# Editing an antibody Fv against a Thorarchaeota S1 motif protein

Target, the S1 motif domain-containing protein from a Thorarchaeota archaeon: MNKTLSGRIASHTLGRFGGKDIRYGFIGLELPSGEHVRAKVDKYTESETFQIGEQVEVDVETLGDTDIWVARKIRKLH

Starting Fv, with each chain numbered sequentially: VH: QVQLVQSGPEVKKPGTSMKISCKASGFTFKSYLFQWVRQARGQRLEWIGWIEIYDGLTNYAQKFQERVTITRDMSTSTAYMELSSLRSEDTAVYYCAAISLTTIHREYWGQGTLVTVSS VL: DIQMTQSPSSLSASVGDRVTITCRASQSVGYNLNWYQQKPGRAPKLLIYAGSYLASGVPSRFSGSGSGTDFTLTISSLQPEDFATYYCQQFTMLTFTFGQGTKLEIK

Computed backbone of the complex, before any changes:
Amino acid sequence: MNKTLSGRIASHTLGRFGGKDIRYGFIGLELPSGEHVRAKVDKYTESETFQIGEQVEVDVETLGDTDIWVARKIRKLH
Amino acid sequence: QVQLVQSGPEVKKPGTSMKISCKASGFTFKSYLFQWVRQARGQRLEWIGWIEIYDGLTNYAQKFQERVTITRDMSTSTAYMELSSLRSEDTAVYYCAAISLTTIHREYWGQGTLVTVSS
Amino acid sequence: DIQMTQSPSSLSASVGDRVTITCRASQSVGYNLNWYQQKPGRAPKLLIYAGSYLASGVPSRFSGSGSGTDFTLTISSLQPEDFATYYCQQFTMLTFTFGQGTKLEIK
């Protein structure tokens, strides 16, 4: 299932496995409704920003048969 | 109805291992991250580690890195935490907590498991 | 691991008092901070998430503020059921460390 979410990056928990580039983590998005959702970030996520406070669009897909969002592309809104 | 039910109290000798179970019901197990936290009598909460249920990825606090193993069983919706080389300082109540990976504020806590390490 | 330091470690107050509790991180955690209430023999209960948002069912007398390294939990008018220990927990960098706690006691 693919979808585009629009919101503000309100939080992130990101890590580097082996002391390298980000390989695993989550971002928290505050949607225009005020709802807070998470999207998983992995090594295939293409991102323009992870900065808290930034307005973004996030292309997401579901992880397997779960309701977990995985971020595929994170774009700044201008 | 959402529940996290932990295994019962244990009394262990120093140098042995203990393994606590945390059985989930009433929510989609694989959509959660499970953290383990302990609290010695009269002391602060202490974070041990987490497991992402879907893919089994774990991360541990540095203090526990060499002694802790967190696992899950998808078929029984149960998370486990095993601590080896037990010491008297490991005497504590151990909690599991399920943190939603989709809804930031949604989380559930188990009832706690007392583990006593004494000779 | 990021260290979290709470202040004060304990506090005596009366019903109706306004109380503030602070939490300081050893490095910036952005907004990745929760506040918990814990009563003796009970698991922690989530009060505030992402620094300032009220968890479901939490009374509006509780509020959170701050970002980065300095965070504050405020109880605007203490009730008898608010006497408990309060913890902050940070969620940045894939570790989830707690503060040492603040015990709030009846005066």

All structures and binding outcomes here are computed predictions, not measurements.

## Design 1: heavy-chain Tyr54 to Leu and Leu101 to Ser; light-chain Tyr53 to Leu

How do smaller side chains in CDR-H2, H3 and L2 compare with the parent, here the starting Fv?

Result: This design is expected to be a much weaker binder, and the parent stays. In the parent, heavy-chain Tyr54 rests on target Leu63 and Thr66, and heavy-chain Leu101 on target Phe26 and Ile68. Light-chain Tyr53 lies against target His36 and hydrogen-bonds to Glu30. The edits probably remove too much packing surface, but the new complex cannot be modelled reliably.

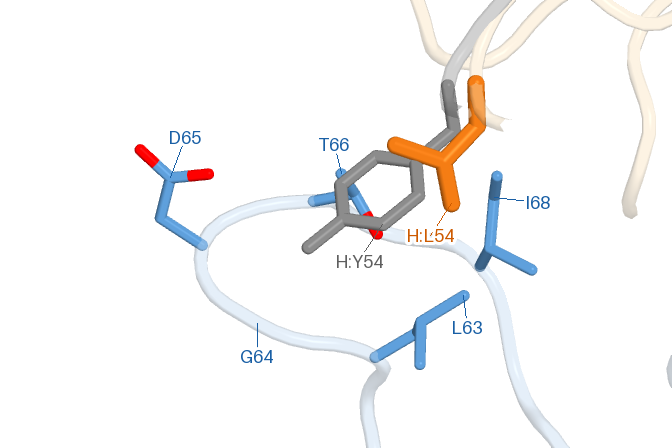
Heavy-chain Tyr54 to Leu near target Leu63, Thr66 and Ile68, with the old side chain gray, the new one orange and target residues blue. In every panel, a dashed line is a polar contact in that particular model; some don't hold up in repeat predictions, and the text doesn't count them.

## Design 2: heavy-chain Leu101 to Asn; light-chain Asn32 to Tyr and Leu94 to Phe

What do an amide in CDR-H3 and rings in L1 and L3 do?

Result: A weaker binder is expected, so the parent stays. Heavy-chain Asn101 gains a backbone hydrogen bond to target Arg38 but leaves Phe26, a ring better suited to a nonpolar partner. Light-chain Tyr32 trades a hydrogen bond with the target's His12 backbone for one with Val37, while light-chain Phe94 adds target Leu14 to leucine's contacts. The gains apparently fail to cover the losses.

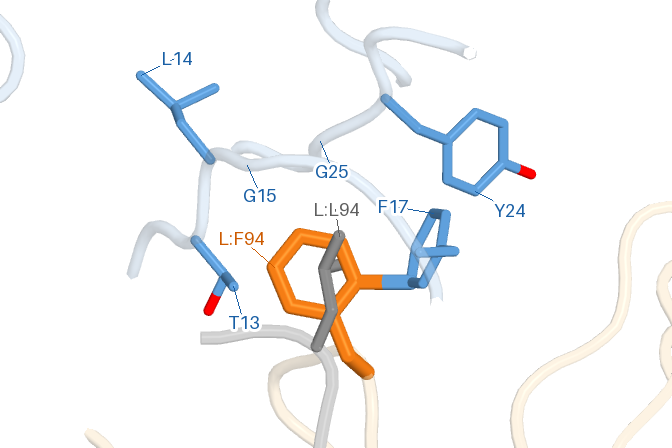
Light-chain Leu94 to Phe beside target Thr13, Leu14, Gly15 and Tyr24.

## Design 3: heavy-chain Ile99 to Pro; light-chain Asn32 to Phe

How does the Fv fare with these edits in CDR-H3 and L1?

Result: It is expected to be a far weaker binder, with no dependable binding geometry, and the parent stays. Heavy-chain Ile99 only grazes target Arg38, but proline could distort the loop. Phenylalanine's ring cannot replace the hydrogen bond from light-chain Asn32 to the target's His12 backbone. Either edit could be responsible.

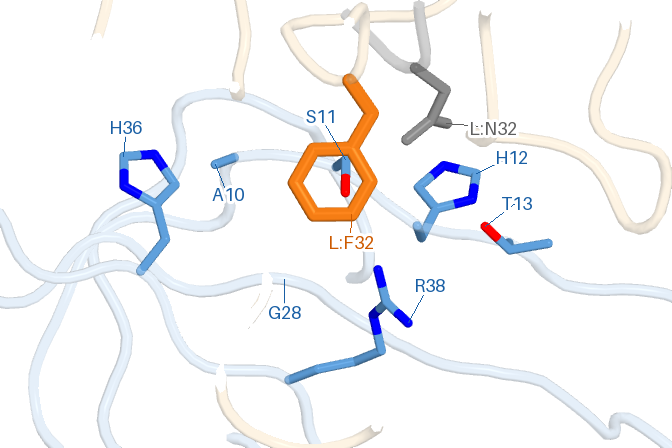
Light-chain Asn32 to Phe near target Ser11, His12 and Thr13.

## Design 4: heavy-chain Leu57 to Phe; light-chain Leu94 to Pro

What follows from replacing these leucines in CDR-H2 and L3?

Result: The design is expected to be a weaker binder, and the parent remains. Both leucines pack against target Tyr24. Heavy-chain Phe57 keeps only target Phe17, and light-chain Pro94 leaves target Thr13 and Gly15 and scarcely reaches Tyr24. Heavy-chain Glu52 also loses Tyr24, suggesting that uncovering this target ring is costly.

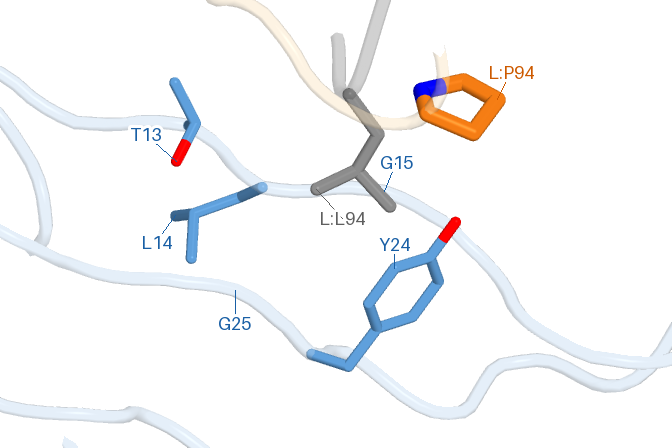
Light-chain Leu94 to Pro beside target Thr13, Gly15 and Tyr24.

## Design 5: heavy-chain Thr103 to Leu; light-chain Met93 to Lys

What happens with a leucine in CDR-H3 and a lysine in L3?

Result: This design is expected to be a much stronger binder and becomes the parent. Heavy-chain Thr103 hardly meets the target, whereas Leu103 packs against target Val37 and Trp69 and takes over the main-chain hydrogen bond with Arg38 from heavy-chain Thr102. Heavy-chain His105 also engages target Arg38, though heavy-chain Asp55 loses its salt bridge to target Lys40. Light-chain residue 93 stays marginal, so leucine covering a hydrophobic patch is the likelier cause, although it is not tested alone.

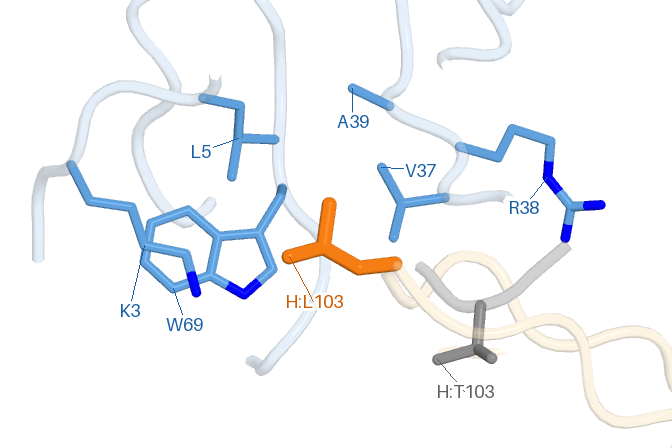
Heavy-chain Thr103 to Leu near target Val37, Arg38 and Trp69, with the old binder laid onto the new pose.

## Design 6: heavy-chain Leu57 to Ile; light-chain Tyr53 to Leu and Thr92 to Val

How do aliphatic replacements in CDR-H2, L2 and L3 fare?

Result: A much weaker binder is expected, and the parent stays. Heavy-chain Ile57 keeps target Phe17 and Tyr24, and light-chain Val92, like threonine, only brushes target Thr13. Light-chain Leu53, however, loses target Ala10 and Glu30, including the hydrogen bond, and retains just His36. The missing ring is the leading suspect.

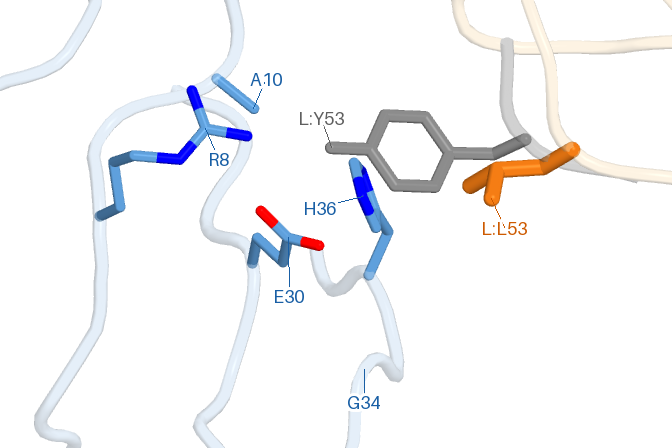
Light-chain Tyr53 to Leu beside target Ala10, Glu30 and His36.

## Design 7: light-chain Thr92 to Gln and Leu94 to Met

What do longer side chains in CDR-L3 do?

Result: The Fv is now expected to be a stronger binder, and both edits pass into the new parent. Light-chain Gln92 remains peripheral. Light-chain Met94 keeps target Thr13 and Tyr24 and exchanges Phe17 for Gly25 and Phe26, plausibly because a flexible, unbranched chain follows this surface well. Elsewhere, heavy-chain Leu101 gains a main-chain hydrogen bond with target Trp69, and heavy-chain Leu103 reaches target Leu5.

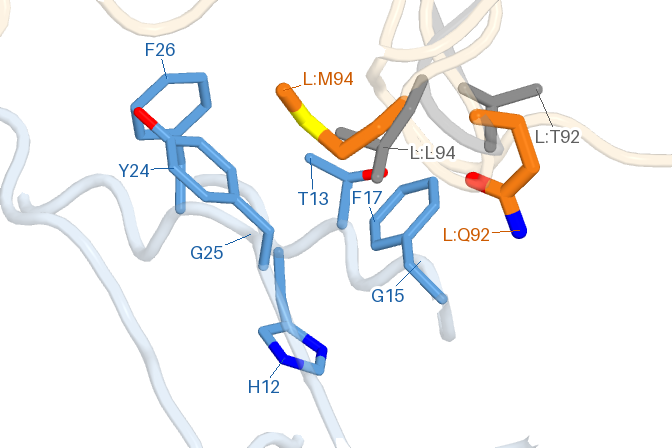
Light-chain Leu94 to Met and Thr92 to Gln near target Thr13, Tyr24, Gly25 and Phe26.

## Design 8: heavy-chain Leu33 to Ile; light-chain Met94 to Ser

How does this pair in CDR-H1 and L3 compare with the parent?

Result: It is expected to be a far weaker binder, so the parent is kept. Both original residues touch target Tyr24, and neither replacement holds a lasting contact. Heavy-chain Trp50 and Glu52 lose their packing on that ring too. Serine is probably too short and polar to stand in for methionine.

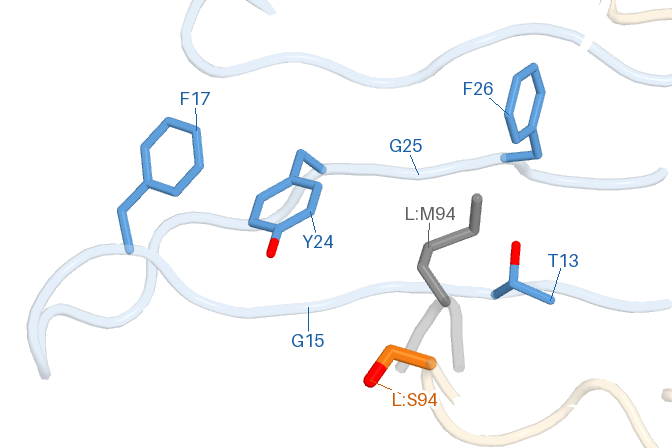
Light-chain Met94 to Ser near target Thr13, Tyr24 and Phe26.

## Design 9: light-chain Ser52 to Arg and Tyr53 to Phe

What comes of adding a charge and removing a hydroxyl in CDR-L2?

Result: The design is expected to be about as strong a binder as the parent, which stays. Light-chain Phe53 keeps the packing on target Ala10, Glu30 and His36 but loses the hydrogen bond to Glu30. Light-chain Arg52 forms a salt bridge with that glutamate, which serine does not reach. Either the hydroxyl matters little or the bridge compensates.

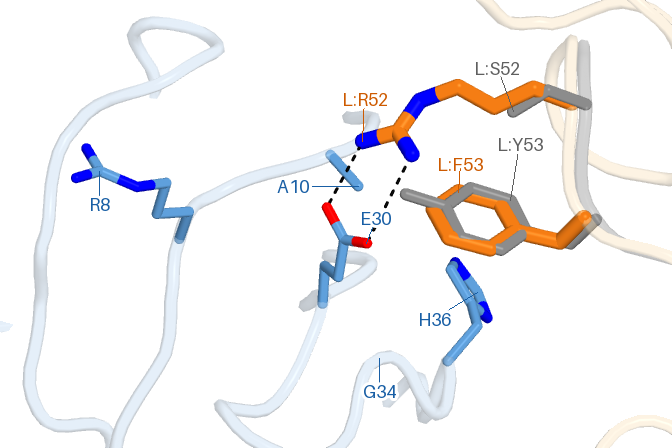
Light-chain Tyr53 to Phe and Ser52 to Arg beside target Ala10, Glu30 and His36.

## Design 10: heavy-chain Thr102 to Asn; light-chain Tyr53 to Ser

How do small polar replacements in CDR-H3 and L2 fare?

Result: This one is expected to be a much weaker binder, and the parent remains. Heavy-chain Asn102 meets target Asp67 just as threonine does. Light-chain Ser53 loses target Ala10 and Glu30 and only skims His36, again suggesting that this position needs a broad ring.

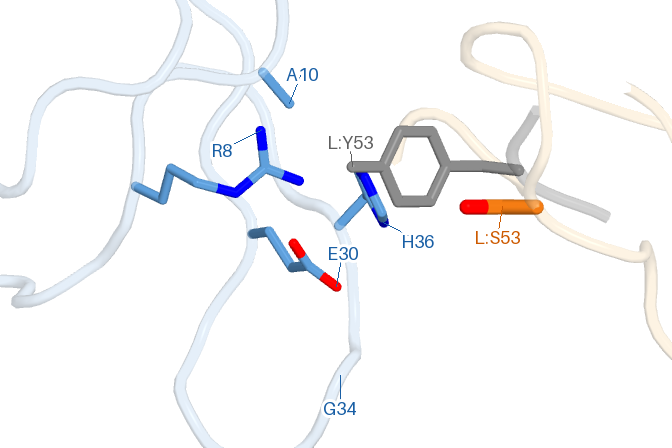
Light-chain Tyr53 to Ser near target Ala10, Glu30 and His36.

## Design 11: heavy-chain Glu52 to Asp and His105 to Ile; light-chain Gly51 to Val

What is the effect of these edits in CDR-H2, H3 and L2?

Result: A stronger binder is expected, and this design becomes the parent. Heavy-chain Asp52 keeps the salt bridge to target Lys40 and adds a hydrogen bond to Tyr24, so the shorter acid may sit better between them. Heavy-chain Ile105 still packs on target Arg38, without histidine's hydrogen bond. Light-chain residue 51 makes no stable contact before or after, but nearby Tyr53 gains a hydrogen bond to target Arg8. No edit can be credited alone.

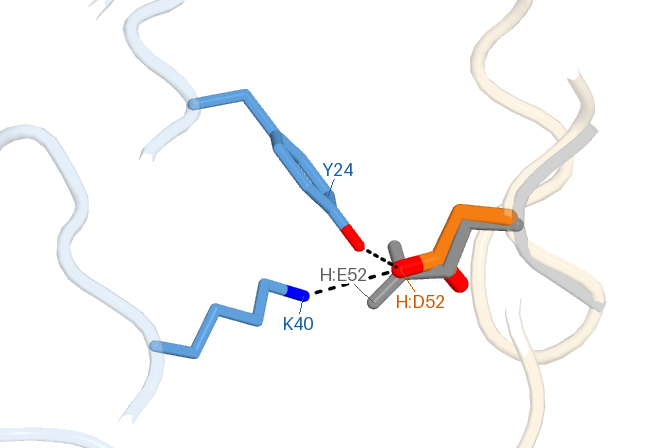
Heavy-chain Glu52 to Asp beside target Tyr24 and Lys40.

## Design 12: heavy-chain Ser100 to Asp and Ile104 to Leu

What happens when CDR-H3 takes an acid and a differently branched side chain?

Result: The Fv is expected to be a far weaker binder, with no trustworthy placement, and the parent stays. Heavy-chain Ser100 makes a backbone hydrogen bond to target Arg38, while heavy-chain Ile104 only grazes target Glu35 and Val37. The loop's shape may be disturbed, but these contacts do not explain the drop.

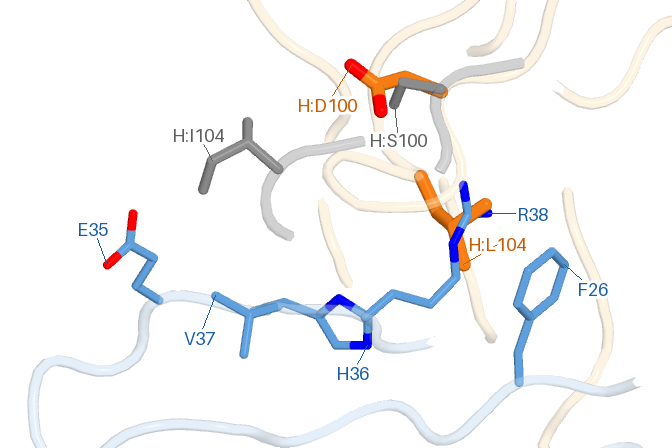
Heavy-chain Ile104 to Leu and Ser100 to Asp, laid onto the parent's pose near target Glu35, Val37 and Arg38.

## Design 13: heavy-chain Leu33 to Ile and Ile99 to Val

How do conservative edits in CDR-H1 and H3 compare?

Result: The design is expected to be neither a stronger nor a weaker binder, so the parent stays. Heavy-chain Ile33 keeps target Tyr24 and adds Phe26, while heavy-chain Val99 remains at the fringe of target Arg38. Since Ile33 is tolerated here, light-chain Ser94 is the likelier problem in design 8.

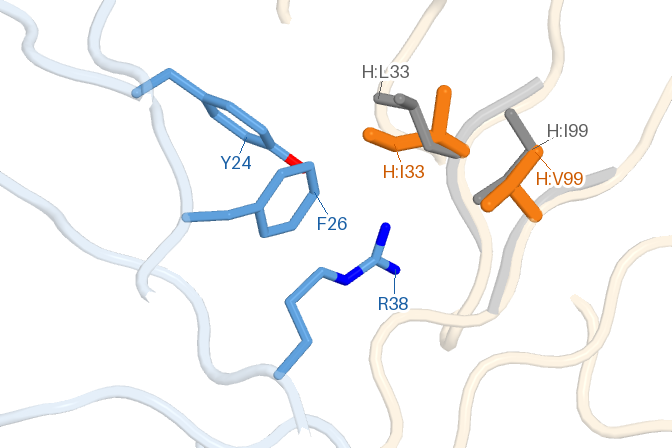
Heavy-chain Leu33 to Ile and Ile99 to Val near target Tyr24, Phe26 and Arg38.

## Design 14: heavy-chain Tyr54 to Trp; light-chain Tyr53 to Trp and Phe91 to Glu

What do larger rings in CDR-H2 and L2 and an acid in L3 do?

Result: An equally strong binder, roughly, is expected, and the parent is retained. Heavy-chain Trp54 covers the same target Leu63, Thr66 and Ile68. Light-chain Trp53 loses target Ala10 and the hydrogen bonds to Arg8 and Glu30, yet packs on Glu30, Gly34 and His36. Light-chain Glu91 loses its packing on target Thr13 but keeps the backbone hydrogen bond, which needs no particular side chain.

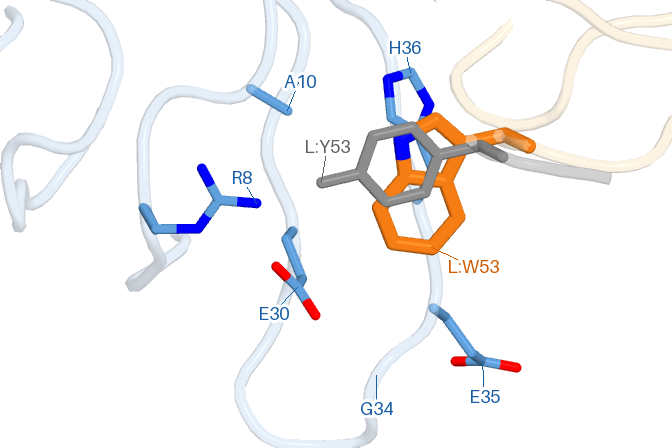
Light-chain Tyr53 to Trp beside target Glu30, Gly34 and His36.

## Design 15: heavy-chain Tyr54 to Phe; light-chain Met94 to Tyr

How do these aromatic replacements in CDR-H2 and L3 fare?

Result: This design is expected to be a much weaker binder, and the parent stays. Heavy-chain Phe54 preserves tyrosine's contacts. Light-chain Tyr94 hydrogen-bonds to the target backbone at Gly15 and Tyr24 but leaves Gly25 and Phe26. The backbone hydrogen bonds from light-chain residues 91 and 94 to target Thr13 disappear, as does heavy-chain Leu101's to target Trp69. A rigid ring at 94 may shift the whole fit.

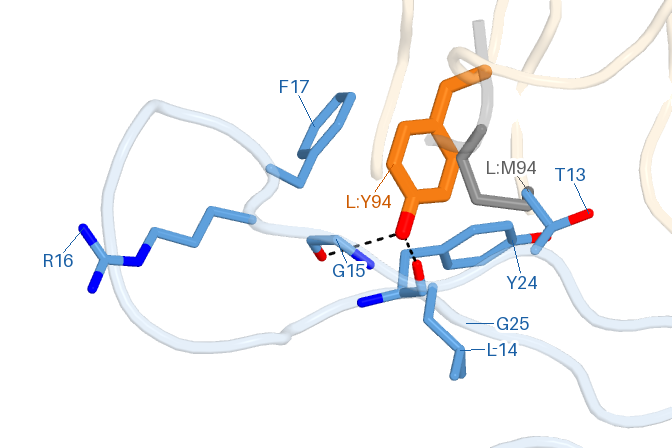
Light-chain Met94 to Tyr near target Thr13, Gly15, Phe17 and Tyr24.

## The best design

Design 11, which carries the edits of designs 5 and 7, is best overall and is expected to be a much stronger binder than the starting Fv.

Final sequence: VH: QVQLVQSGPEVKKPGTSMKISCKASGFTFKSYLFQWVRQARGQRLEWIGWIDIYDGLTNYAQKFQERVTITRDMSTSTAYMELSSLRSEDTAVYYCAAISLTLIIREYWGQGTLVTVSS VL: DIQMTQSPSSLSASVGDRVTITCRASQSVGYNLNWYQQKPGRAPKLLIYAVSYLASGVPSRFSGSGSGTDFTLTISSLQPEDFATYYCQQFQKMTFTFGQGTKLEIK

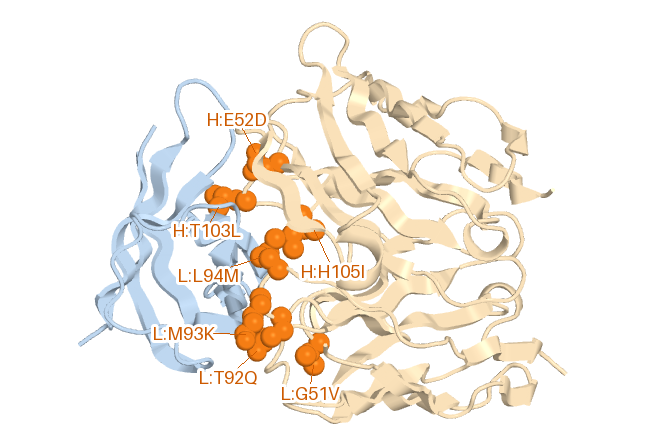
The final complex, with the target pale blue, the binder pale orange and side chains that differ from the start as orange spheres.

## What this target wants from a binder

Because edits come in groups, each preference is an inference. In CDR-H3, the predictions favor leucine at heavy-chain 103, against target Leu5, Val37, Ala39 and Trp69, and at heavy-chain 101, against target Phe26 and Ile68. These residues also pair main chain to main chain with target Arg38 and Trp69, respectively.

Around target Tyr24, the predictions favor flexible methionine at light-chain 94, leucine at heavy-chain 57, leucine or isoleucine at heavy-chain 33, and a short acid at heavy-chain 52 that also reaches target Lys40. Light-chain 53 appears to need an aromatic ring over target Glu30 and His36. Tyrosine or tryptophan suits heavy-chain 54, over target Leu63 and Thr66, and asparagine at light-chain 32 bonds to the target's His12 backbone.

The predictions disfavor designs with leucine or serine at light-chain 53; serine, proline or an aromatic at light-chain 94; an aromatic at light-chain 32; or polar residues at heavy-chain 101. Heavy-chain Pro99, and Asp100 together with Leu104, are also best avoided, as both designs lose a reliable predicted fit.